The target is a lumazine-binding protein from Desulfatibacillum, possibly a single domain of it.

Target sequence: MADNAQDLEMIKETVQNYFDGMYYGDVARLEKAFHAEAFLFGHFHGKFSHMPASGFFKMVASAPSLESKGEPFDMEILTIDVTGQVAAVKVRDVYMKMQFFDYLSLAKVDGEWKIVNKTYHHD

Starting nanobody, numbered sequentially along the chain: QVQLVESGGGSVQAGGSLRLSCVASGDTSSLKVMGWFRQAPGKEREGVAALRTRSGSTYYADSVKGRFTVSLDNAKNTVYLQMNSLKPEDTALYYCAASSYGLSLEAPARLWGYWGQGTQVTVSA

Predicted structure:
Amino acid sequence: MADNAQDLEMIKETVQNYFDGMYYGDVARLEKAFHAEAFLFGHFHGKFSHMPASGFFKMVASAPSLESKGEPFDMEILTIDVTGQVAAVKVRDVYMKMQFFDYLSLAKVDGEWKIVNKTYHHD
Amino acid sequence: QVQLVESGGGSVQAGGSLRLSCVASGDTSSLKVMGWFRQAPGKEREGVAALRTRSGSTYYADSVKGRFTVSLDNAKNTVYLQMNSLKPEDTALYYCAASSYGLSLEAPARLWGYWGQGTQVTVSA
Repeated sequence: MADNAQDLEMIKETVQNYFDGMYYGDVARLEKAFHAEAFLFGHFHGKFSHMPASGFFKMVASAPSLESKGEPFDMEILTIDVTGQVAAVKVRDVYMKMQFFDYLSLAKVDGEWKIVNKTYHHD
Repeated sequence: QVQLVESGGGSVQAGGSLRLSCVASGDTSSLKVMGWFRQAPGKEREGVAALRTRSGSTYYADSVKGRFTVSLDNAKNTVYLQMNSLKPEDTALYYCAASSYGLSLEAPARLWGYWGQGTQVTVSA
């Protein structure tokens, strides 16, 4: 029974907060989307890197937002796979003029769906 | 909170054209993507074309690329699907769909929150 409509709606909302946080440079939305202990791992400019979510929030806050630069909103969910209180979500987003593919791991914690890990690749 | 109503379906011979319309009403300012799905008998509903409402970017299934064009008239809250060079395999019930979330055309149909009732397109050989 992977068809809990409420869970799917909450996951979409969490992922949309992640997208909006990046697009508007809105750390509060990012904090709402990510678990406080979340980590990010991925490849950036050919180098494997990792950071806690708080480091990602600082990076987002340190530059003008995509919205302020007039960039188009170009971020979308590709798949959601839910099992019980955990989920995997694949997304595509354009950030810093690069196309990223993210694999987001989510868990339901205290009634809320939170991103606990992001792995990423950019073209 | 969003209602979608399709029109423009019908029967044509192969090689013909049709234009589908979908009028959106209600809280349409929240929509991030609008598009078209289709379902042939015995098959699952599949994405055909989508348009991101903010950027205007368009996306198409490989099977219709170059033949179909999706467009949006913001003043009328109406999304169109222009279907040219129609083939018998395009025969299906066509649905307008929309979401308040950024969804890929390839995302499973059940993730899309708003649906019309469908309009039939039949293409005879």

All structures and binding effects here are computed, with each design judged by a model's score for the interface, and none is measured.

## Design 1: R110N

With R110N in the binder's CDR3, the modelled interface deteriorates. Arg110 has no steady contact with the target in the starting design, yet the Asn110 variant cannot be placed on the target with confidence. The contacts do not explain this. Arginine may help shape the loop, or its positive charge may suit an acidic target. The starting sequence remains the parent.

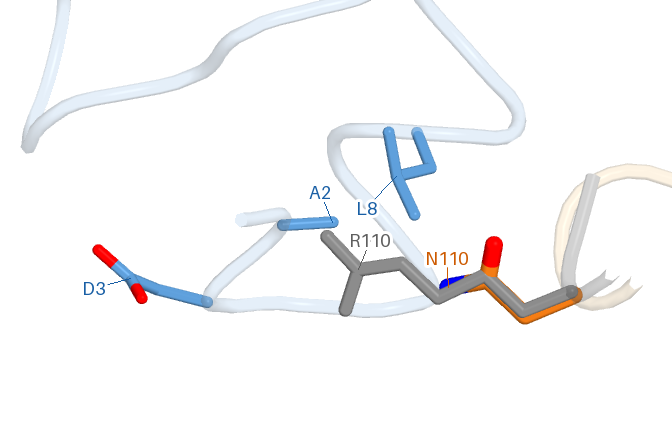
R110N, with the old side chain in gray, the new one in orange and the target's Ala2, Asp3 and Leu8 in blue. These views use one predicted model apiece and draw its polar contacts as dashes; the text goes by what most predictions agree on, which may be fewer bonds.

## Design 2: G102A

G102A, also in CDR3, makes predicted affinity rise sharply. Gly102 binds through its backbone alone, with a hydrogen bond to the side chain of target Gln16 and another to the backbone of target Ile77, which lies in a strand. Ala102 keeps both and adds packing against the target's Phe19 and Phe73.

The new methyl group probably fills a small hydrophobic space beside these two rings. Alanine is also less flexible than glycine, which may help hold the backbone in position for its hydrogen bonds. This design becomes the parent.

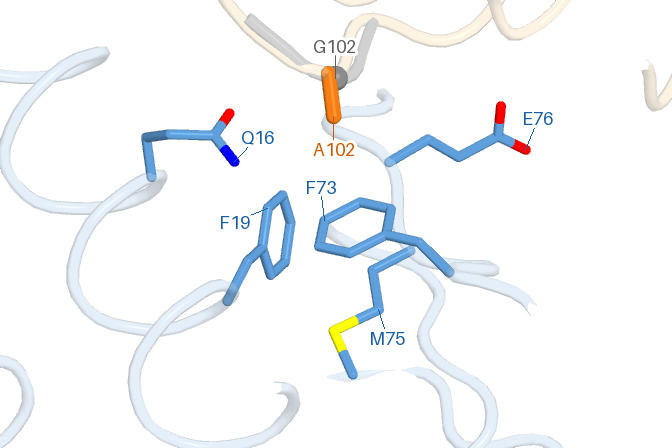
G102A beside target Gln16, Phe19, Phe73, Met75 and Glu76.

## Design 3: S104W

The CDR3 change S104W is far inferior to the parent by the score. Ser104 lies against target Glu76 and Leu78 and shares a backbone hydrogen bond with Ile77, so the loop runs very close to the target strand here. With tryptophan, the model finds no reliable binding arrangement, leaving no new contacts to interpret. A plausible reading is that the indole is too bulky to let the two backbones meet. Ser104 stays.

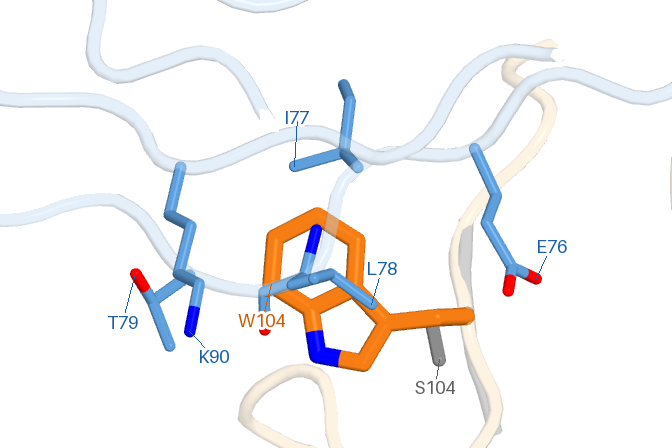
S104W laid onto the parent's pose, near target Glu76, Ile77, Leu78, Thr79 and Lys90.

## Design 4: Y101L

Predicted affinity falls steeply with Y101L. In the parent, Tyr101 of CDR3 lies along a target helix, touching Glu9, Lys12, Glu13 and Gln16 and hydrogen bonding to Glu9. The leucine variant has no dependable docked structure.

Those helix residues have polar tips on aliphatic stems, a surface that can suit a flat ring with a hydroxyl at its end. Leucine is shorter, branched and wholly nonpolar, and probably cannot cover it in the same way. The change is dropped.

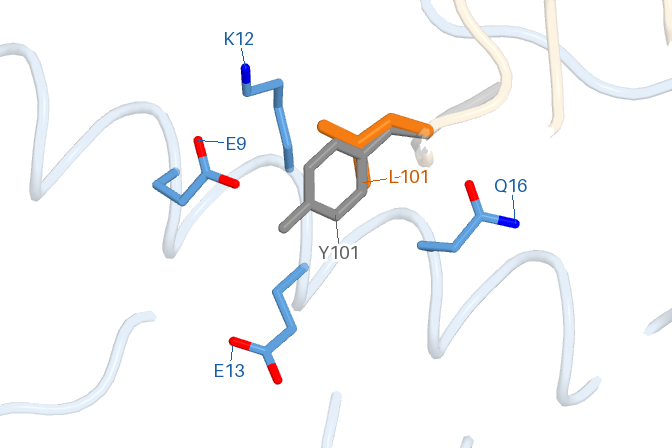
Y101L overlaid on the parent's pose, with target Glu9, Lys12, Glu13 and Gln16.

## Design 5: K32Y

K32Y changes CDR1, and the modelled interface improves. Lys32 only rests against target Gln16. Tyr32 keeps that contact, adds a hydrogen bond to Gln16 and reaches target Phe73, one of the rings beside the binder's Ala102.

Tyrosine seems well matched to a spot where an amide and an aromatic ring sit together, since it offers both a polar group and a nonpolar face. A hydrogen bond from Arg54 in CDR2 to target Tyr24 disappears, but the balance is still favorable. K32Y joins G102A in the parent.

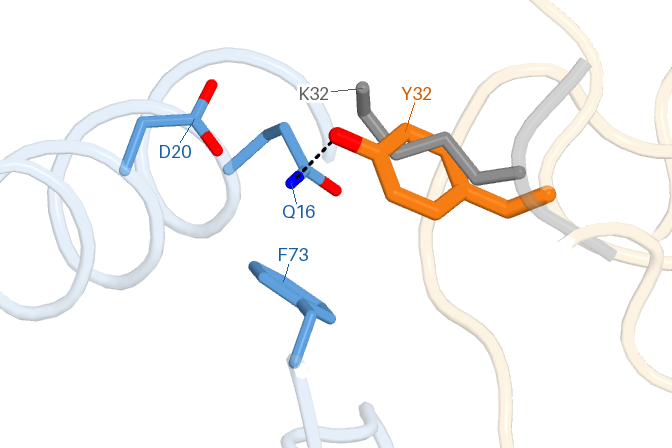
K32Y near target Gln16, Asp20 and Phe73.

## Design 6: S104G

Under S104G, the modelled interface deteriorates badly. Gly104 still makes the backbone hydrogen bond to target Ile77, but the serine's packing against Glu76 and Leu78 is gone. Backbone pairing alone therefore seems insufficient, and glycine may also loosen the loop. Taken with the tryptophan result, this suggests that position 104 needs a side chain, but a small one. The parent keeps serine.

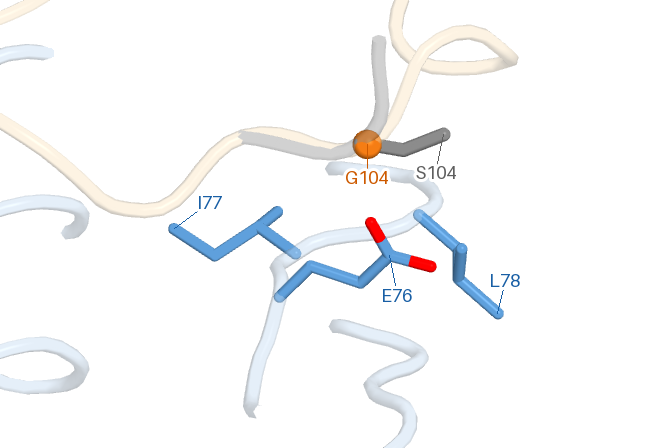
S104G alongside target Glu76, Ile77 and Leu78.

## Design 7: G113I

G113I, near the end of CDR3, scores far below the parent. Gly113 only grazes target Lys12, and Ile113 makes similarly marginal contact with Glu9 and Lys12. So small a difference in contacts does not account for the loss. Glycine may permit a backbone shape that the loop needs and that other residues adopt less easily. The change is not carried forward.

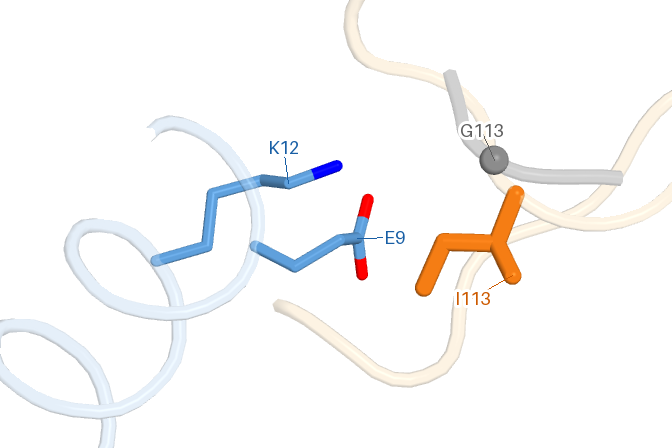
G113I near target Glu9 and Lys12.

## Design 8: Y32I

Predicted affinity falls when Y32I is made in CDR1. Ile32 still touches target Gln16, but it loses the tyrosine's hydrogen bond to that residue and its contact with Phe73. This leaves much the same contact pattern as the original lysine. Hydrophobicity alone appears insufficient here, and tyrosine's advantage probably comes from its ring, its hydroxyl or both. Tyr32 is retained.

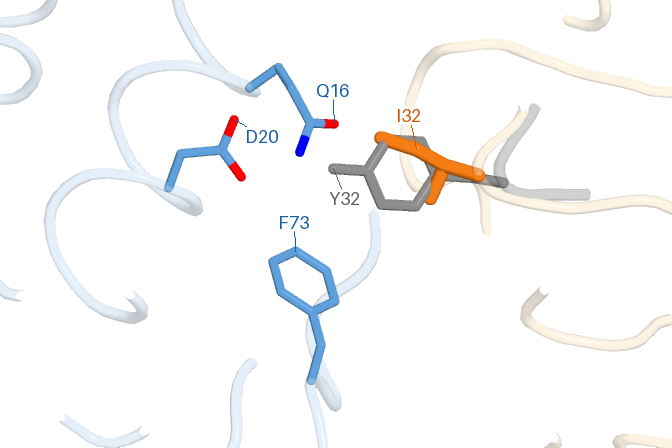
Y32I with target Gln16, Asp20 and Phe73.

## Design 9: R52H

R52H in CDR2 leaves predicted affinity essentially unchanged. Arg52 forms a salt bridge with target Glu76, but it also sits near the like charge of target Arg92. His52 hydrogen bonds to Glu76 and lies against it, without that repulsion. Elsewhere, binder Tyr59 gains a hydrogen bond to Arg92, while binder Tyr32 loses its bond to Gln16.

These gains and losses appear to cancel. With no clear advantage for histidine, the parent keeps Arg52.

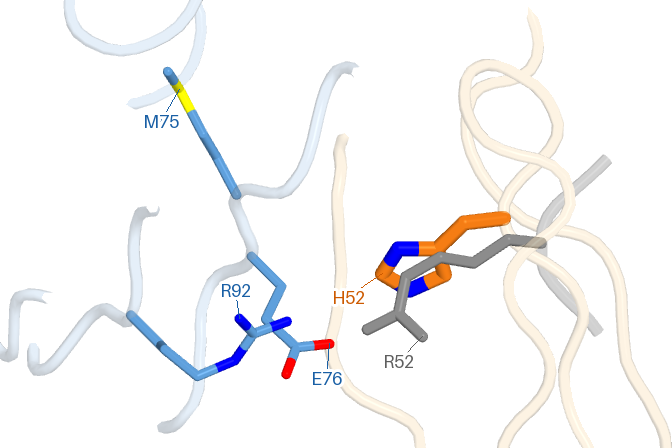
R52H near target Met75, Glu76 and Arg92.

## Design 10: G113W

The G113W design is inferior by the score. Where Gly113 just brushes target Lys12, Trp113 packs against target Ala5 and Glu9, so the design loses despite making more contact. The loss is smaller than with isoleucine, so side-chain size alone is not the explanation. Both results fit a loop that prefers glycine here, with tryptophan's extra packing perhaps repaying part of the cost. Gly113 stays.

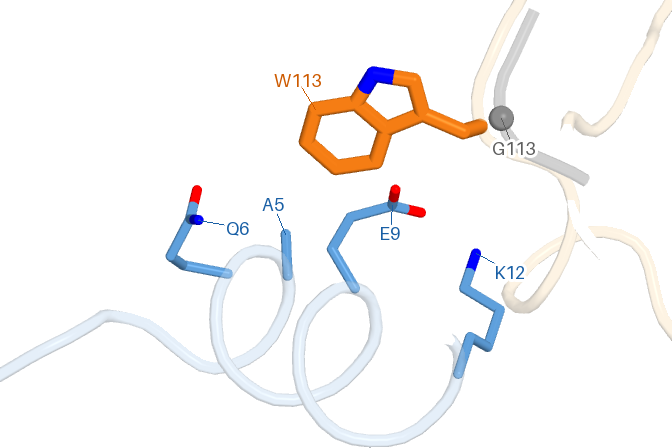
G113W beside target Ala5, Gln6, Glu9 and Lys12.

## Design 11: S99D

With S99D in CDR3, predicted affinity rises. Ser99 has no lasting contact with the target, whereas Asp99 packs against target Lys12 and forms a salt bridge with it. Binder Leu111 also gains a contact with target Thr79.

The new carboxylate comes close to target Glu9, a like charge, but the pairing with Lys12 seems to outweigh this. Even on a mostly acidic helix, an acid can help if it is placed beside a basic residue. S99D is carried forward with K32Y and G102A.

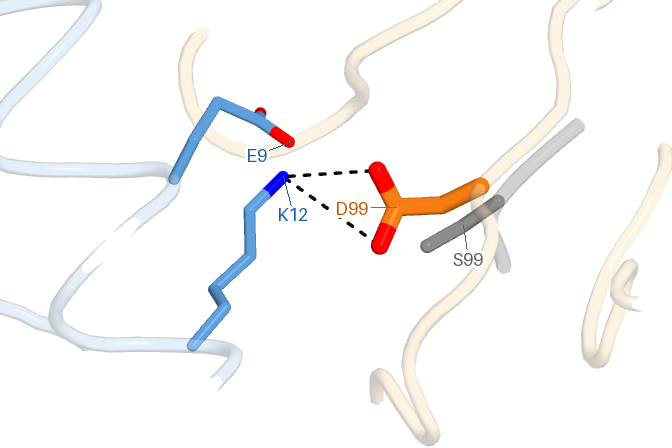
S99D with target Glu9 and Lys12.

## Design 12: A102N

The modelled interface deteriorates with A102N. Asn102 preserves the backbone hydrogen bonds to target Gln16 and Ile77, still touches Phe73 and adds a side-chain hydrogen bond to Gln16. However, it loses alanine's contact with Phe19. Elsewhere in the binder, Tyr32 loses its hydrogen bond to Gln16 and Asp99 its packing on Lys12, while Pro108 gains a contact with target Thr79.

The new hydrogen bond may simply replace the one from Tyr32, at the price of putting a polar amide in a hydrophobic space. Glycine seems to leave that space empty and asparagine to fit it poorly. The parent keeps alanine.

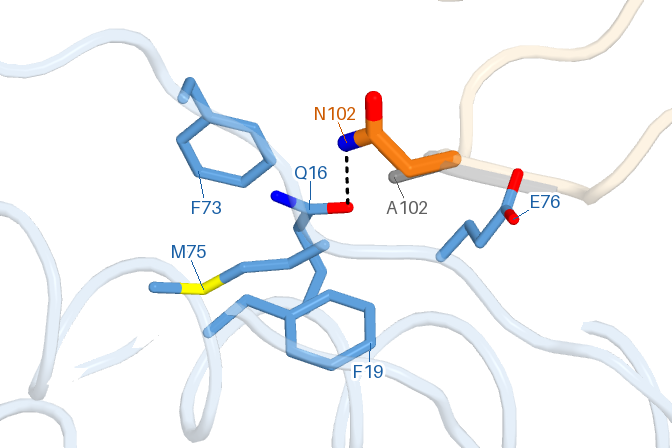
A102N among target Gln16, Phe19, Phe73, Met75 and Glu76.

## Design 13: L103F

L103F brings a large fall in predicted affinity. Leu103, in the middle of the CDR3 stretch that follows the target strand, packs against target Ile77. Phe103 keeps this contact and also reaches Lys12 on the helix. Three other packing contacts are lost, however: binder Asp99 with Lys12, Ser104 with Glu76, and Leu111 with Thr79.

The larger, rigid ring probably wedges between helix and strand and shifts the rest of the loop. Leu103 remains.

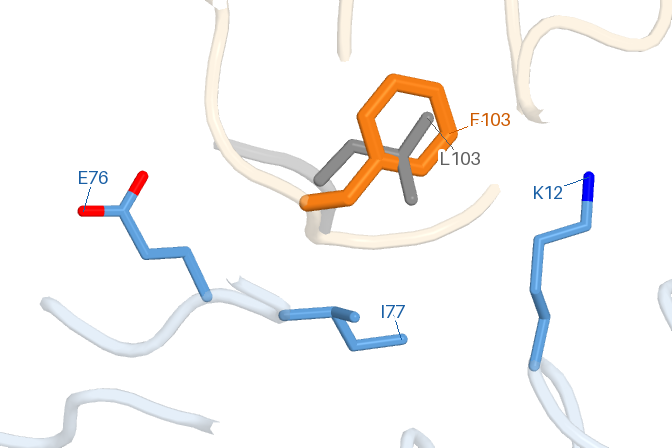
L103F near target Lys12, Glu76 and Ile77.

## Design 14: Y101W

By the score, Y101W is inferior to the parent. Tyr101 now lies on target Lys12, Glu13 and Gln16, without the Glu9 hydrogen bond it made earlier. Trp101 covers the same three residues and does hydrogen bond to Glu9, but binder Asp99 loses its packing against Lys12.

The contacts explain the result only in part. The wider ring may disturb the arrangement around Lys12 by more than the added bond is worth. The change is discarded.

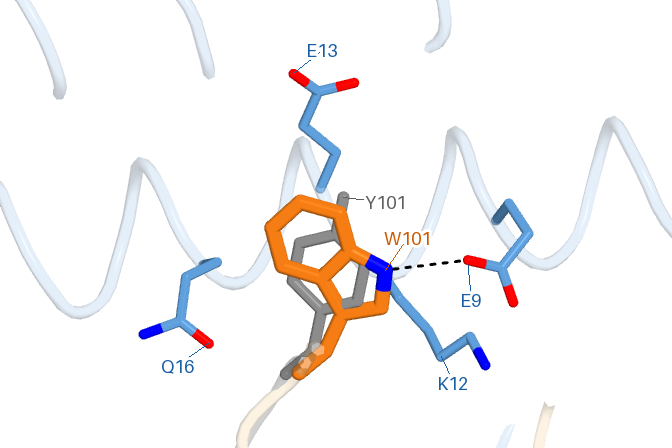
Y101W against target Glu9, Lys12, Glu13 and Gln16.

## Design 15: Y101V

Y101V lowers predicted affinity. Val101 touches target Lys12 and Gln16 but no longer reaches Glu13. Packing between binder Asp99 and Lys12 is also lost, as is that between binder Leu111 and Thr79.

With leucine, tryptophan and valine all inferior, this position seems to need tyrosine's particular length and flat shape. Leucine was tested on an earlier parent, so its larger loss cannot be compared directly with valine's. Tyr101 is kept.

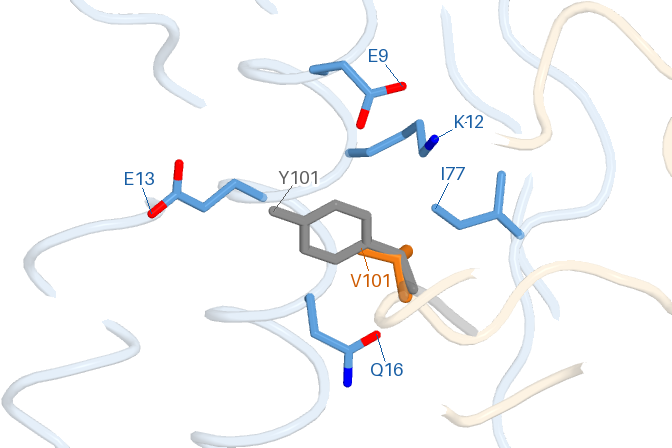
Y101V with target Glu9, Lys12, Glu13, Gln16 and Ile77.

## The final design

Design 11 is the best overall. It carries K32Y, S99D and G102A, and its confidently modelled interface is far superior to the starting one by the score.

Final sequence: QVQLVESGGGSVQAGGSLRLSCVASGDTSSLYVMGWFRQAPGKEREGVAALRTRSGSTYYADSVKGRFTVSLDNAKNTVYLQMNSLKPEDTALYYCAADSYALSLEAPARLWGYWGQGTQVTVSA

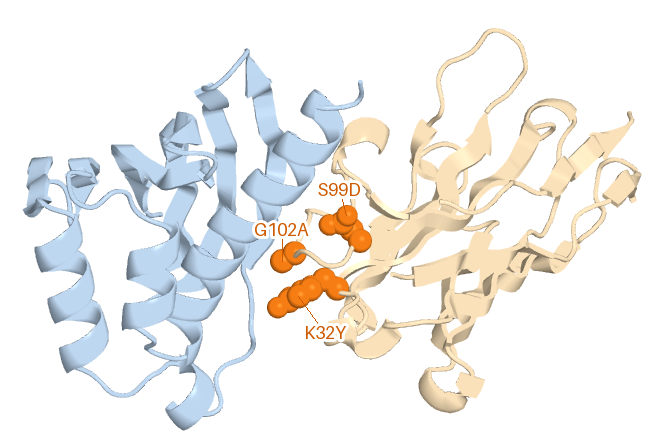
The whole final complex, with the target in pale blue, the binder in pale orange and the side chains that differ from the start as orange spheres.

## What this target wants

The predictions favor a CDR3 that pairs its backbone with the target strand at Ile77 while covering the helix around Lys12 and Gln16. Along the strand, they favor a close fit: alanine at binder position 102 against Phe19 and Phe73, leucine at 103 against Ile77, and serine at 104 against Glu76 and Leu78.

On the helix, they favor tyrosine at binder position 101, an aspartate at 99 to pair with Lys12, and tyrosine at 32 to hydrogen bond with Gln16. Binder Leu111 adds packing on Thr79 and Ile80 and a backbone hydrogen bond to Lys12. Position 52 accepts either arginine or histidine as a partner for target Glu76.

The predictions disfavor large rings at 103 and 104, glycine at 102 or 104, a polar amide at 102, and aliphatic replacements for either tyrosine, as well as tryptophan at 101. They also favor keeping Gly113, which hardly meets the target, and Arg110, which hydrogen bonds to the backbone of target Ile80 in the final model. Extra contacts at one position often fail to help when neighboring residues lose theirs.